# Varying a minibinder against a mycobacterial cupin

The target is a cupin type-2 domain-containing protein from Mycobacteriaceae: MTREEFVPGCAPLVRRSDREILSTAAGNATGLVMDSDATGGAVSVLSIYLPKGADGAAPHFHTRSTELFYLVSGRLELLAGDRIEVLEQGDTLLVPQRMPHAFAATPDSHANIFTVLSPGVQRFDYFRLLDRIVHSQADISELRASQETYDNHFVESAVWSAGRGLSALDAP

The starting binder has 83 residues in three helices: NPRLEKIEKQLEELEEHSTPATREILQLRMKRIYRYFLRSVKEILENASPEEREEKYQEAKERFFDNSERAIRNFVWLQFMQA

Computed backbone of the complex, before any changes:
Amino acid sequence: MTREEFVPGCAPLVRRSDREILSTAAGNATGLVMDSDATGGAVSVLSIYLPKGADGAAPHFHTRSTELFYLVSGRLELLAGDRIEVLEQGDTLLVPQRMPHAFAATPDSHANIFTVLSPGVQRFDYFRLLDRIVHSQADISELRASQETYDNHFVESAVWSAGRGLSALDAP
Amino acid sequence: NPRLEKIEKQLEELEEHSTPATREILQLRMKRIYRYFLRSVKEILENASPEEREEKYQEAKERFFDNSERAIRNFVWLQFMQA
């Protein structure tokens, strides 16, 4: 698919049916909605579907962007800093720059999430590489070198580990 | 066995990039998969007729490889997913 660049004077539109979707065997689905260059760097946008109880992302932070989470449906546990919040349908939470965050669907619900980084980070190639790795089409080592490029900084969180560590392994 | 060798290489790489807590969880999950396989083999030896044993063993082995590969893919996604 040809990379789309921002054209001043146009309102970029991505139909839900046209989203590039990256899926796992466990049922997680990540929609690559608008990469940073499609918005002139203003934002980058993902959709994320998590089946009941599924982990979404381990604790990490971004140094250059804030991140807005909007819960389209379901229920989400979200680490922000040193607190875990439970988001319900329609809730919005903003994660400031440099704040550790992580998220997972609650044990009793799916989560359908819309996230926005502002300013955007050109990062869809990161997700495409991760998708190739989980489908045995690339090596894990290729991701190691990319973390700084994509402003991804994993950290440990005792609060998150205590709440989520065991449930992350219940899948068959 | 090339399939097993690939699984072992991937596990080694995951463990190198995991926190201690995540590494322990991965090891426990892989132990569960292996014990399930061993239990399946024991049940085959105890309950399957001689004519069925080879087919059932191959099915158990395929399930072990599938489960191992799926666990690895899930851990890769969990280890590196961001948003």

The binder's third helix lies against a hydrophobic, helical stretch of the target that includes Leu130, Val134, Ile140 and Leu143. Its tail reaches target His60, His62 and His101, while its first helix meets target Arg144.

Every structure and outcome here is computed, with nothing measured in a lab. Each design is made from and compared with the template, the best design so far.

## Histidine 17 to tyrosine

In the binder's first helix, His17 hydrogen-bonds to target Arg144. Does tyrosine give better affinity? No, predicted affinity is about equal. Tyr17 gives up that bond and only grazes target Leu143 and Gln147, though a new bond from binder Ala21 to target Glu156 may compensate.

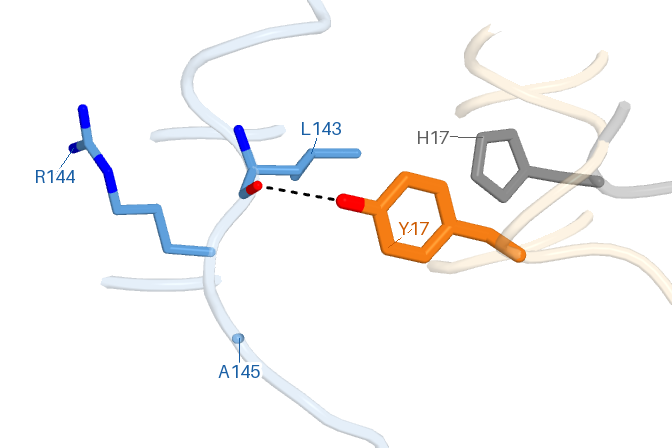
Histidine 17 (gray) to tyrosine (orange), with target Leu143, Arg144 and Ala145 in blue. Only one of the repeated predictions is pictured each time, with dashes for its possible hydrogen bonds; the discussion ignores those that don't recur across predictions.

## Phenylalanine 80 to methionine

Binder Phe80 ends the third helix, touching target Ile140 and Leu143 and bonding through its backbone to Tyr126. Does methionine impair binding? Yes, modelled binding is impaired. No reliable pose emerges, but a flexible chain may be a poor substitute for the ring.

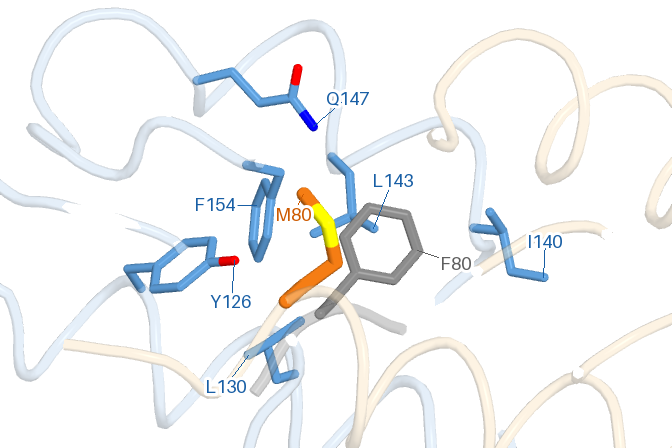
Phenylalanine 80 to methionine, with target Tyr126, Ile140 and Leu143.

## Phenylalanine 80 to glutamine

With glutamine replacing that same ring, does the binder become less sticky? Yes, it is predicted to be far less sticky. The pose is again uncertain, and a polar amide probably suits these hydrophobic neighbors even less than methionine does.

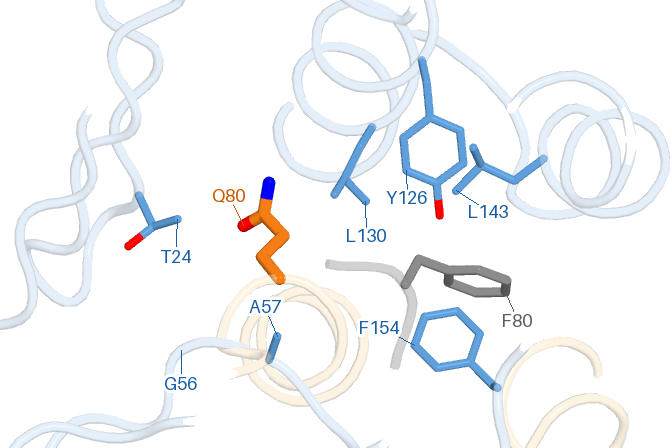
Phenylalanine 80 to glutamine, laid onto the earlier pose beside target Tyr126, Leu130 and Leu143.

## Histidine 17 to tryptophan

Does the binder hold on less or more avidly when tryptophan replaces its His17, the partner of target Arg144? About equally avidly, by prediction. Trp17 spreads across target Ile140, Ser141 and Arg144, and binder Glu16 gains a salt bridge to Arg144. Losses in the binder's tail may offset these gains.

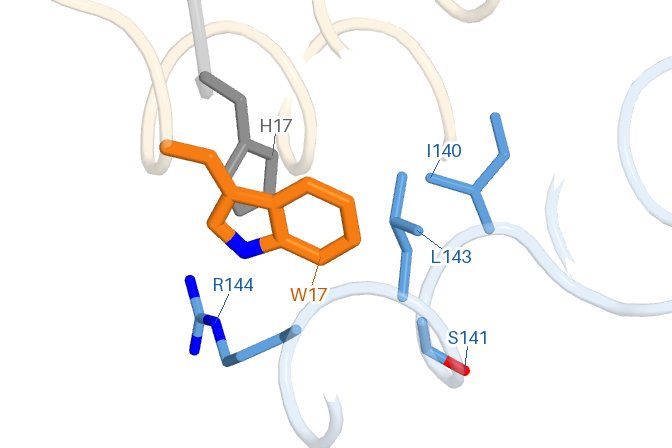
Histidine 17 to tryptophan, with target Ile140, Ser141 and Arg144.

## Arginine 70 to tyrosine and tryptophan 77 to isoleucine

In the binder's third helix, Arg70 brushes target Pro172, and Trp77 rests against target Thr24, Leu130 and Val134. Do tyrosine and isoleucine improve affinity? No, predicted affinity is far poorer, with no dependable pose. Losing the large tryptophan ring is the likelier cause, but neither replacement is tested alone.

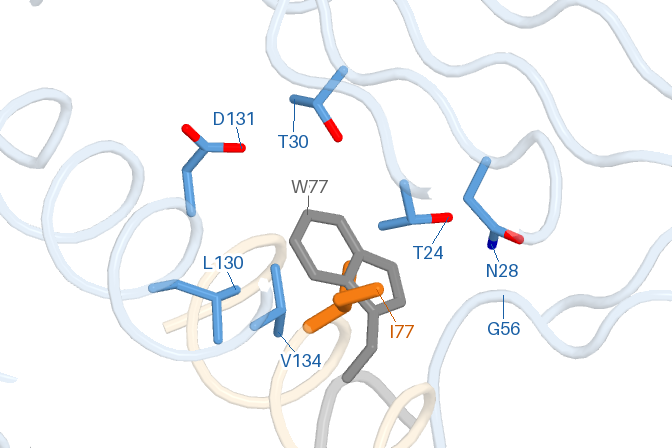
Tryptophan 77 to isoleucine, with target Thr24, Leu130 and Val134.

## Phenylalanine 80 to glycine

Glycine removes the binder side chain that meets target Ile140 and Leu143. Is binding impaired? Yes, predicted binding weakens. There is no trustworthy pose to inspect, though glycine offers little hydrophobic surface and may also loosen the helix.

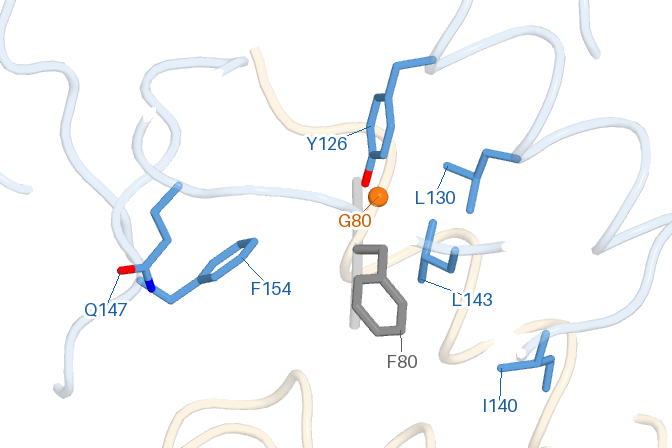
Phenylalanine 80 to glycine, with target Tyr126, Ile140 and Leu143.

## Valine 76 to methionine

Binder Val76, in the third helix, touches target Val134 and Ile140. Does methionine make the binder less sticky? No, it is computed to be about as sticky. Met76 only skims target Leu130, Ile133 and Val134, suggesting some tolerance for a looser fit.

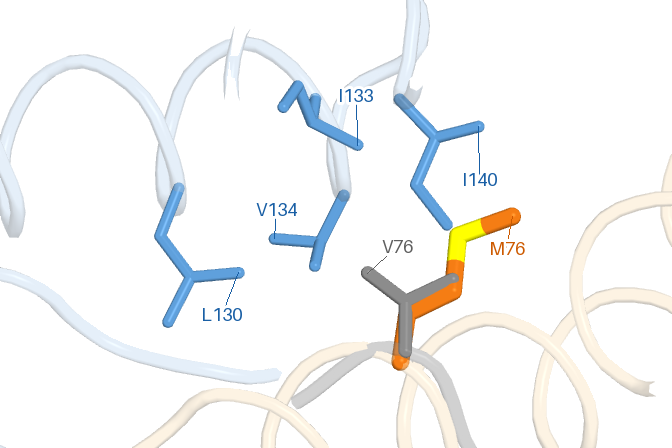
Valine 76 to methionine, with target Leu130, Ile133, Val134 and Ile140.

## Histidine 17 to isoleucine

Isoleucine puts a branched hydrocarbon where binder His17 bonds to target Arg144. Does this design bind less or more avidly? More avidly, by prediction, and it becomes the template.

Ile17 nestles against target Leu143 and Arg144, and binder Phe80 gains contact with target Phe154. Binder Glu16 and Ala21 bond to target Arg144 and Glu156 respectively, but they also do so with tryptophan. The advantage may therefore lie in a compact side chain fitting better than a ring.

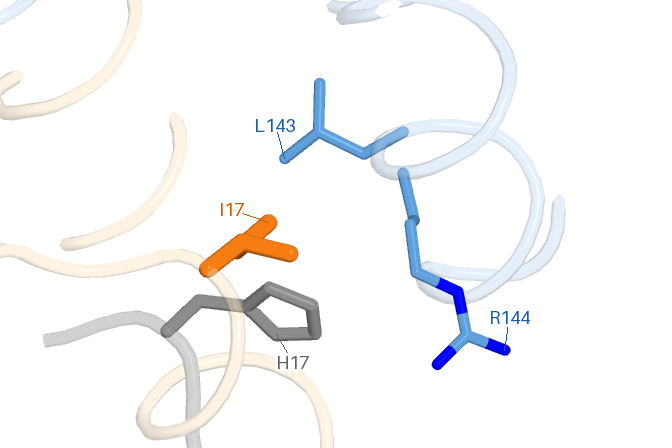
Histidine 17 to isoleucine, with target Leu143 and Arg144.

## Alanine 21 to lysine

Early in the second helix, binder Ala21 makes a backbone hydrogen bond to target Glu156. Does lysine bring better affinity? No, computed affinity is poorer. Lys21 touches target Val155 and Glu156 without that bond or a salt bridge, and binder Ala83 loses its bonds to target His60 and His101. The longer side chain may shift the whole binder.

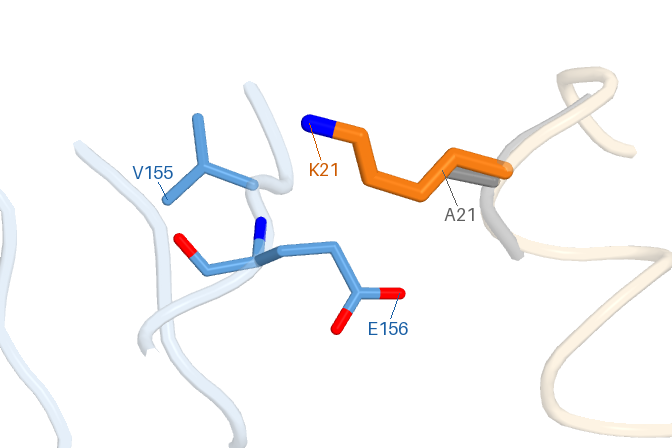
Alanine 21 to lysine, with the old binder laid onto the new pose beside target Val155 and Glu156.

## Arginine 73 to lysine

Binder Arg73, in the third helix, leans on target Val134 and bonds to its backbone. Does lysine impair binding? Not at all; predicted binding is enhanced, and the replacement is kept. Lys73 still touches Val134 but bonds to target Ser136, while binder Phe80 gains contact with target Leu130. The shorter side chain may let the helix settle better.

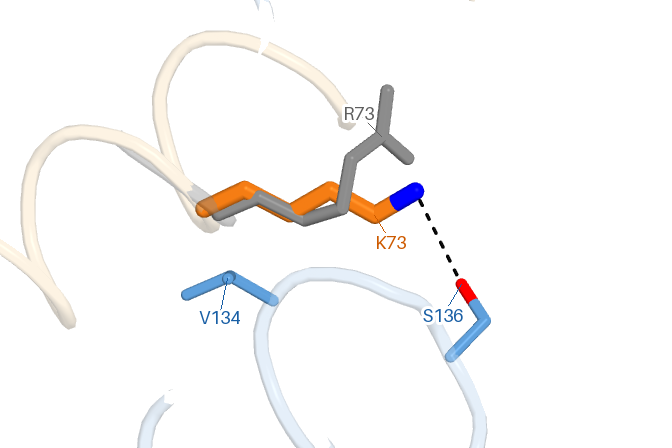
Arginine 73 to lysine, with target Val134 and Ser136.

## Lysine 73 to phenylalanine and tryptophan 77 to asparagine

Binder Lys73 bonds to target Ser136, and binder Trp77 now spans target Leu22, Thr24, Asn28 and Val134. Is the binder less sticky with phenylalanine and asparagine there? Yes, less sticky in the prediction. Phe73 touches Val134 but loses the hydrogen bond, and Asn77 hardly reaches the target. Either loss could be responsible.

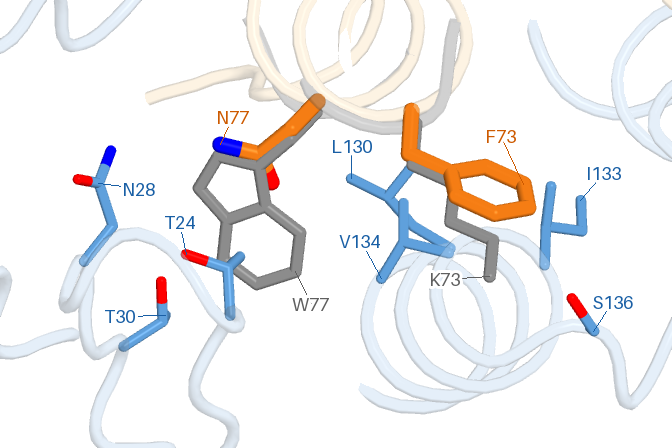
Lysine 73 to phenylalanine and tryptophan 77 to asparagine, with target Thr24, Asn28, Val134 and Ser136.

## Methionine 81 to glutamine

In the binder's tail, Met81 lies against target Phe127 and Leu130. Does the glutamine design bind less or more avidly? Less avidly, as modelled. Gln81 stays beside Phe127 and bonds to target Thr30, which apparently does not repay the lost hydrophobic contact with Leu130.

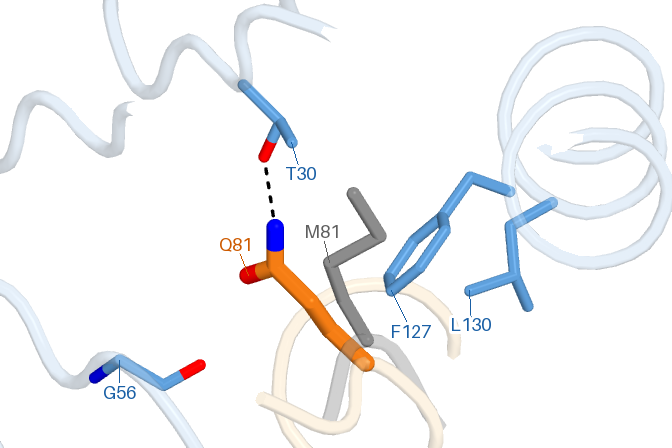
Methionine 81 to glutamine, with target Thr30, Phe127 and Leu130.

## Methionine 81 to glutamine and glutamine 82 to alanine

Next to Met81, binder Gln82 bonds to target His60 and touches Asn152 and Phe154. Does alanine there, together with glutamine at 81, give better affinity? Yes, predicted affinity is better, and both replacements enter the template.

Ala82 keeps those neighbors, adds target Tyr126 and bonds through its backbone to target Arg123. Binder Leu78 also gains a backbone bond to target Ala57. Since Gln81 alone is unfavorable, alanine makes the difference in this pair, perhaps by giving the tail room to settle.

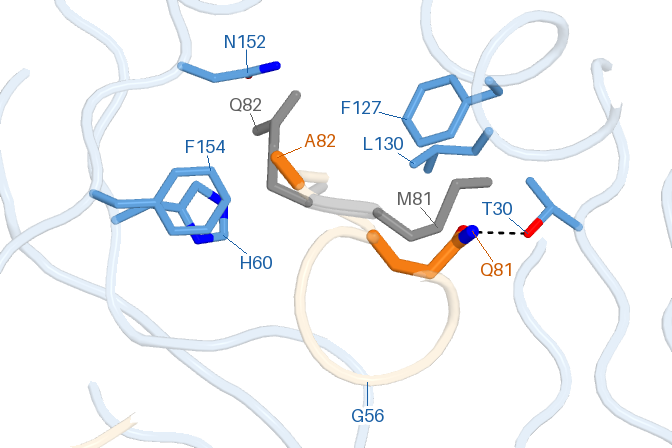
Methionine 81 to glutamine and glutamine 82 to alanine, with target Thr30, His60, Phe127 and Phe154.

## Glutamine 79 to valine

Binder Gln79, in the third helix, hydrogen-bonds to target Asp55 and pairs backbones with target Ala58. Is binding impaired by valine? Yes, it is predicted to suffer. Val79 keeps only the backbone bond, and the binder also loses bonds to target Ala57 and Thr30. The polar link to Asp55 probably helps position this whole stretch.

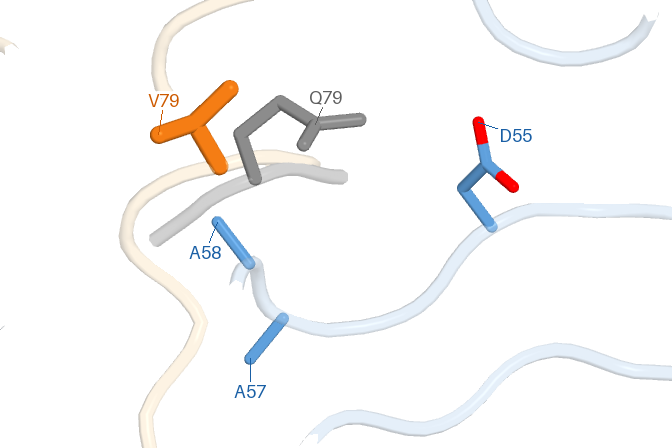
Glutamine 79 to valine, with target Asp55, Ala57 and Ala58.

## Glutamine 79 to isoleucine and alanine 82 to methionine

Binder Gln79 bonds to target Asp55 and Ala58, and binder Ala82 to target Arg123. Do isoleucine and methionine make the binder less sticky? Yes, far less sticky, by prediction. Both touch target Phe154, but those hydrogen bonds vanish. Lost polarity at 79 and crowding at 82 may each contribute.

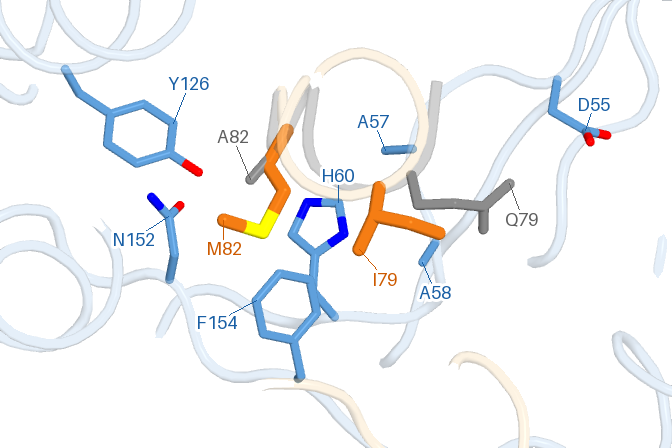
Glutamine 79 to isoleucine and alanine 82 to methionine, with target Asp55, Ala58, His60 and Phe154.

## Leucine 78 to threonine

In the third helix, binder Leu78 touches target Asp55 and shares a backbone bond with target Ala57. Does the threonine design bind less or more avidly? More avidly, as computed, so it becomes the template. The contacts are unchanged and do not explain this, although a small polar side chain may be more comfortable beside an aspartate.

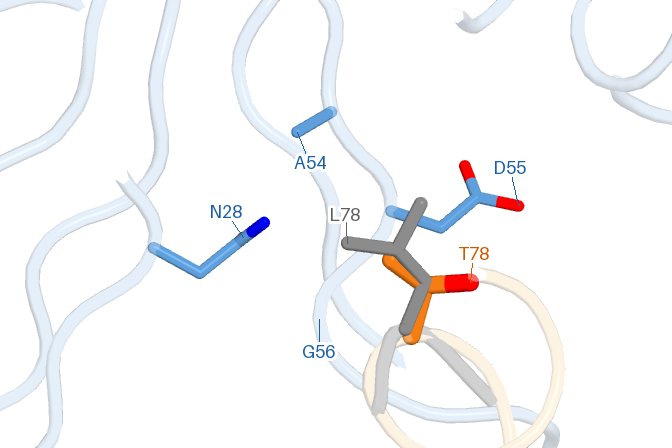
Leucine 78 to threonine, with target Asn28, Ala54, Asp55 and Gly56.

## Threonine 22 to methionine and isoleucine 25 to leucine

In the binder's second helix, Thr22 just reaches target Ala58, and Ile25 has no consistent partner. Do methionine and leucine improve affinity? Yes, predicted affinity improves, and both are carried forward. Met22 meets target Ala58 and Phe154, while Leu25 meets target Leu166. A wider hydrophobic interface is the likely reason, though their shares cannot be separated.

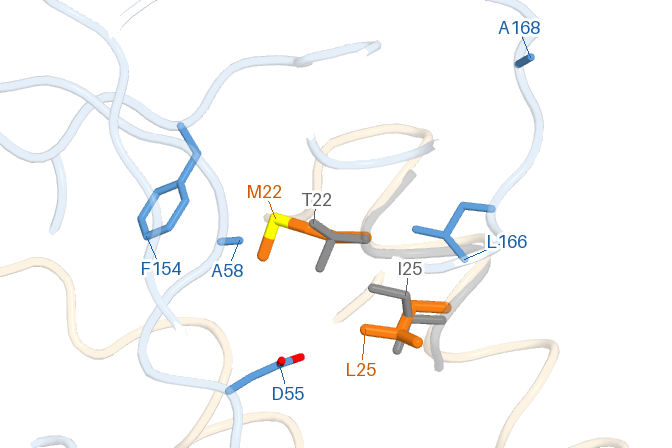
Threonine 22 to methionine and isoleucine 25 to leucine, with target Ala58, Phe154 and Leu166.

## Phenylalanine 80 to tyrosine

Binder Phe80 now sits against target Leu143 and Phe154, its backbone still bonded to Tyr126. Does tyrosine impair binding? No, predicted binding is preserved, and the template stays. Tyr80 makes the same contacts, suggesting that the aromatic ring is what matters.

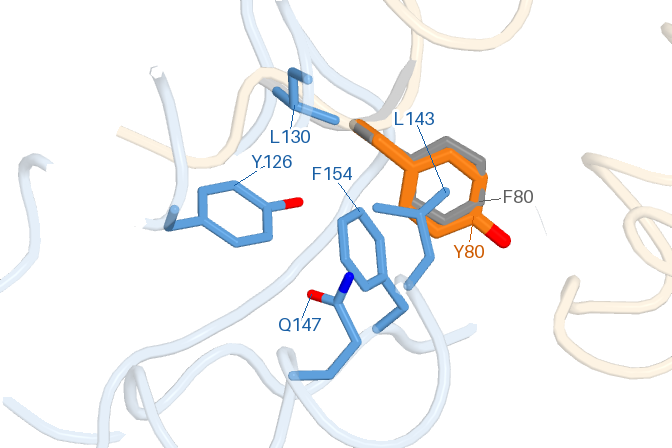
Phenylalanine 80 to tyrosine, with target Tyr126, Leu143 and Phe154.

## What this target wants from a binder

The best design carries Ile17, Met22, Leu25, Lys73, Thr78, Gln81 and Ala82. It has a confidently modelled interface and is predicted to bind far better than the start.

Its sequence is: NPRLEKIEKQLEELEEISTPAMRELLQLRMKRIYRYFLRSVKEILENASPEEREEKYQEAKERFFDNSERAIKNFVWTQFQAA

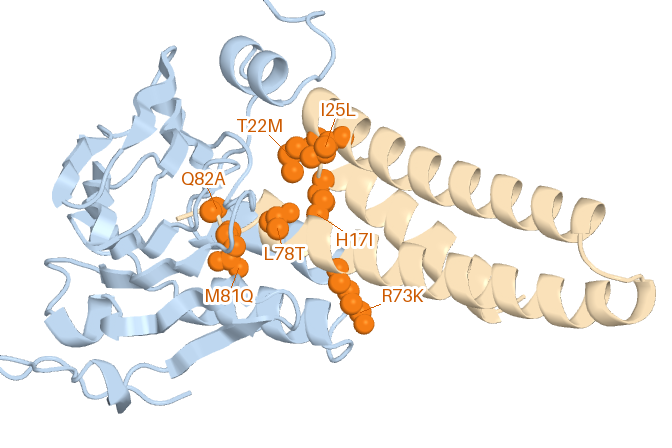
The final complex, with the target pale blue, the binder pale orange and side chains that differ from the start as orange spheres.

The predictions favor an interface carried by the binder's third helix and tail. They favor an aromatic ring at 80, against target Leu143 and Phe154, and probably tryptophan at 77, though it is only replaced in pairs. Around these they prefer polar side chains: lysine at 73 for target Ser136, and threonine at 78 and glutamine at 79 beside target Asp55. A small residue at 82 suits the tail, whose end bonds to the target's histidines.

On the binder's other helices, the predictions favor isoleucine at 17 and the hydrophobic pairing of Met22 with Leu25. They argue against lysine in place of alanine at 21, branched hydrophobic residues at 79, glutamine at 81 without alanine beside it, and losing the ring at 80, especially to a polar amide.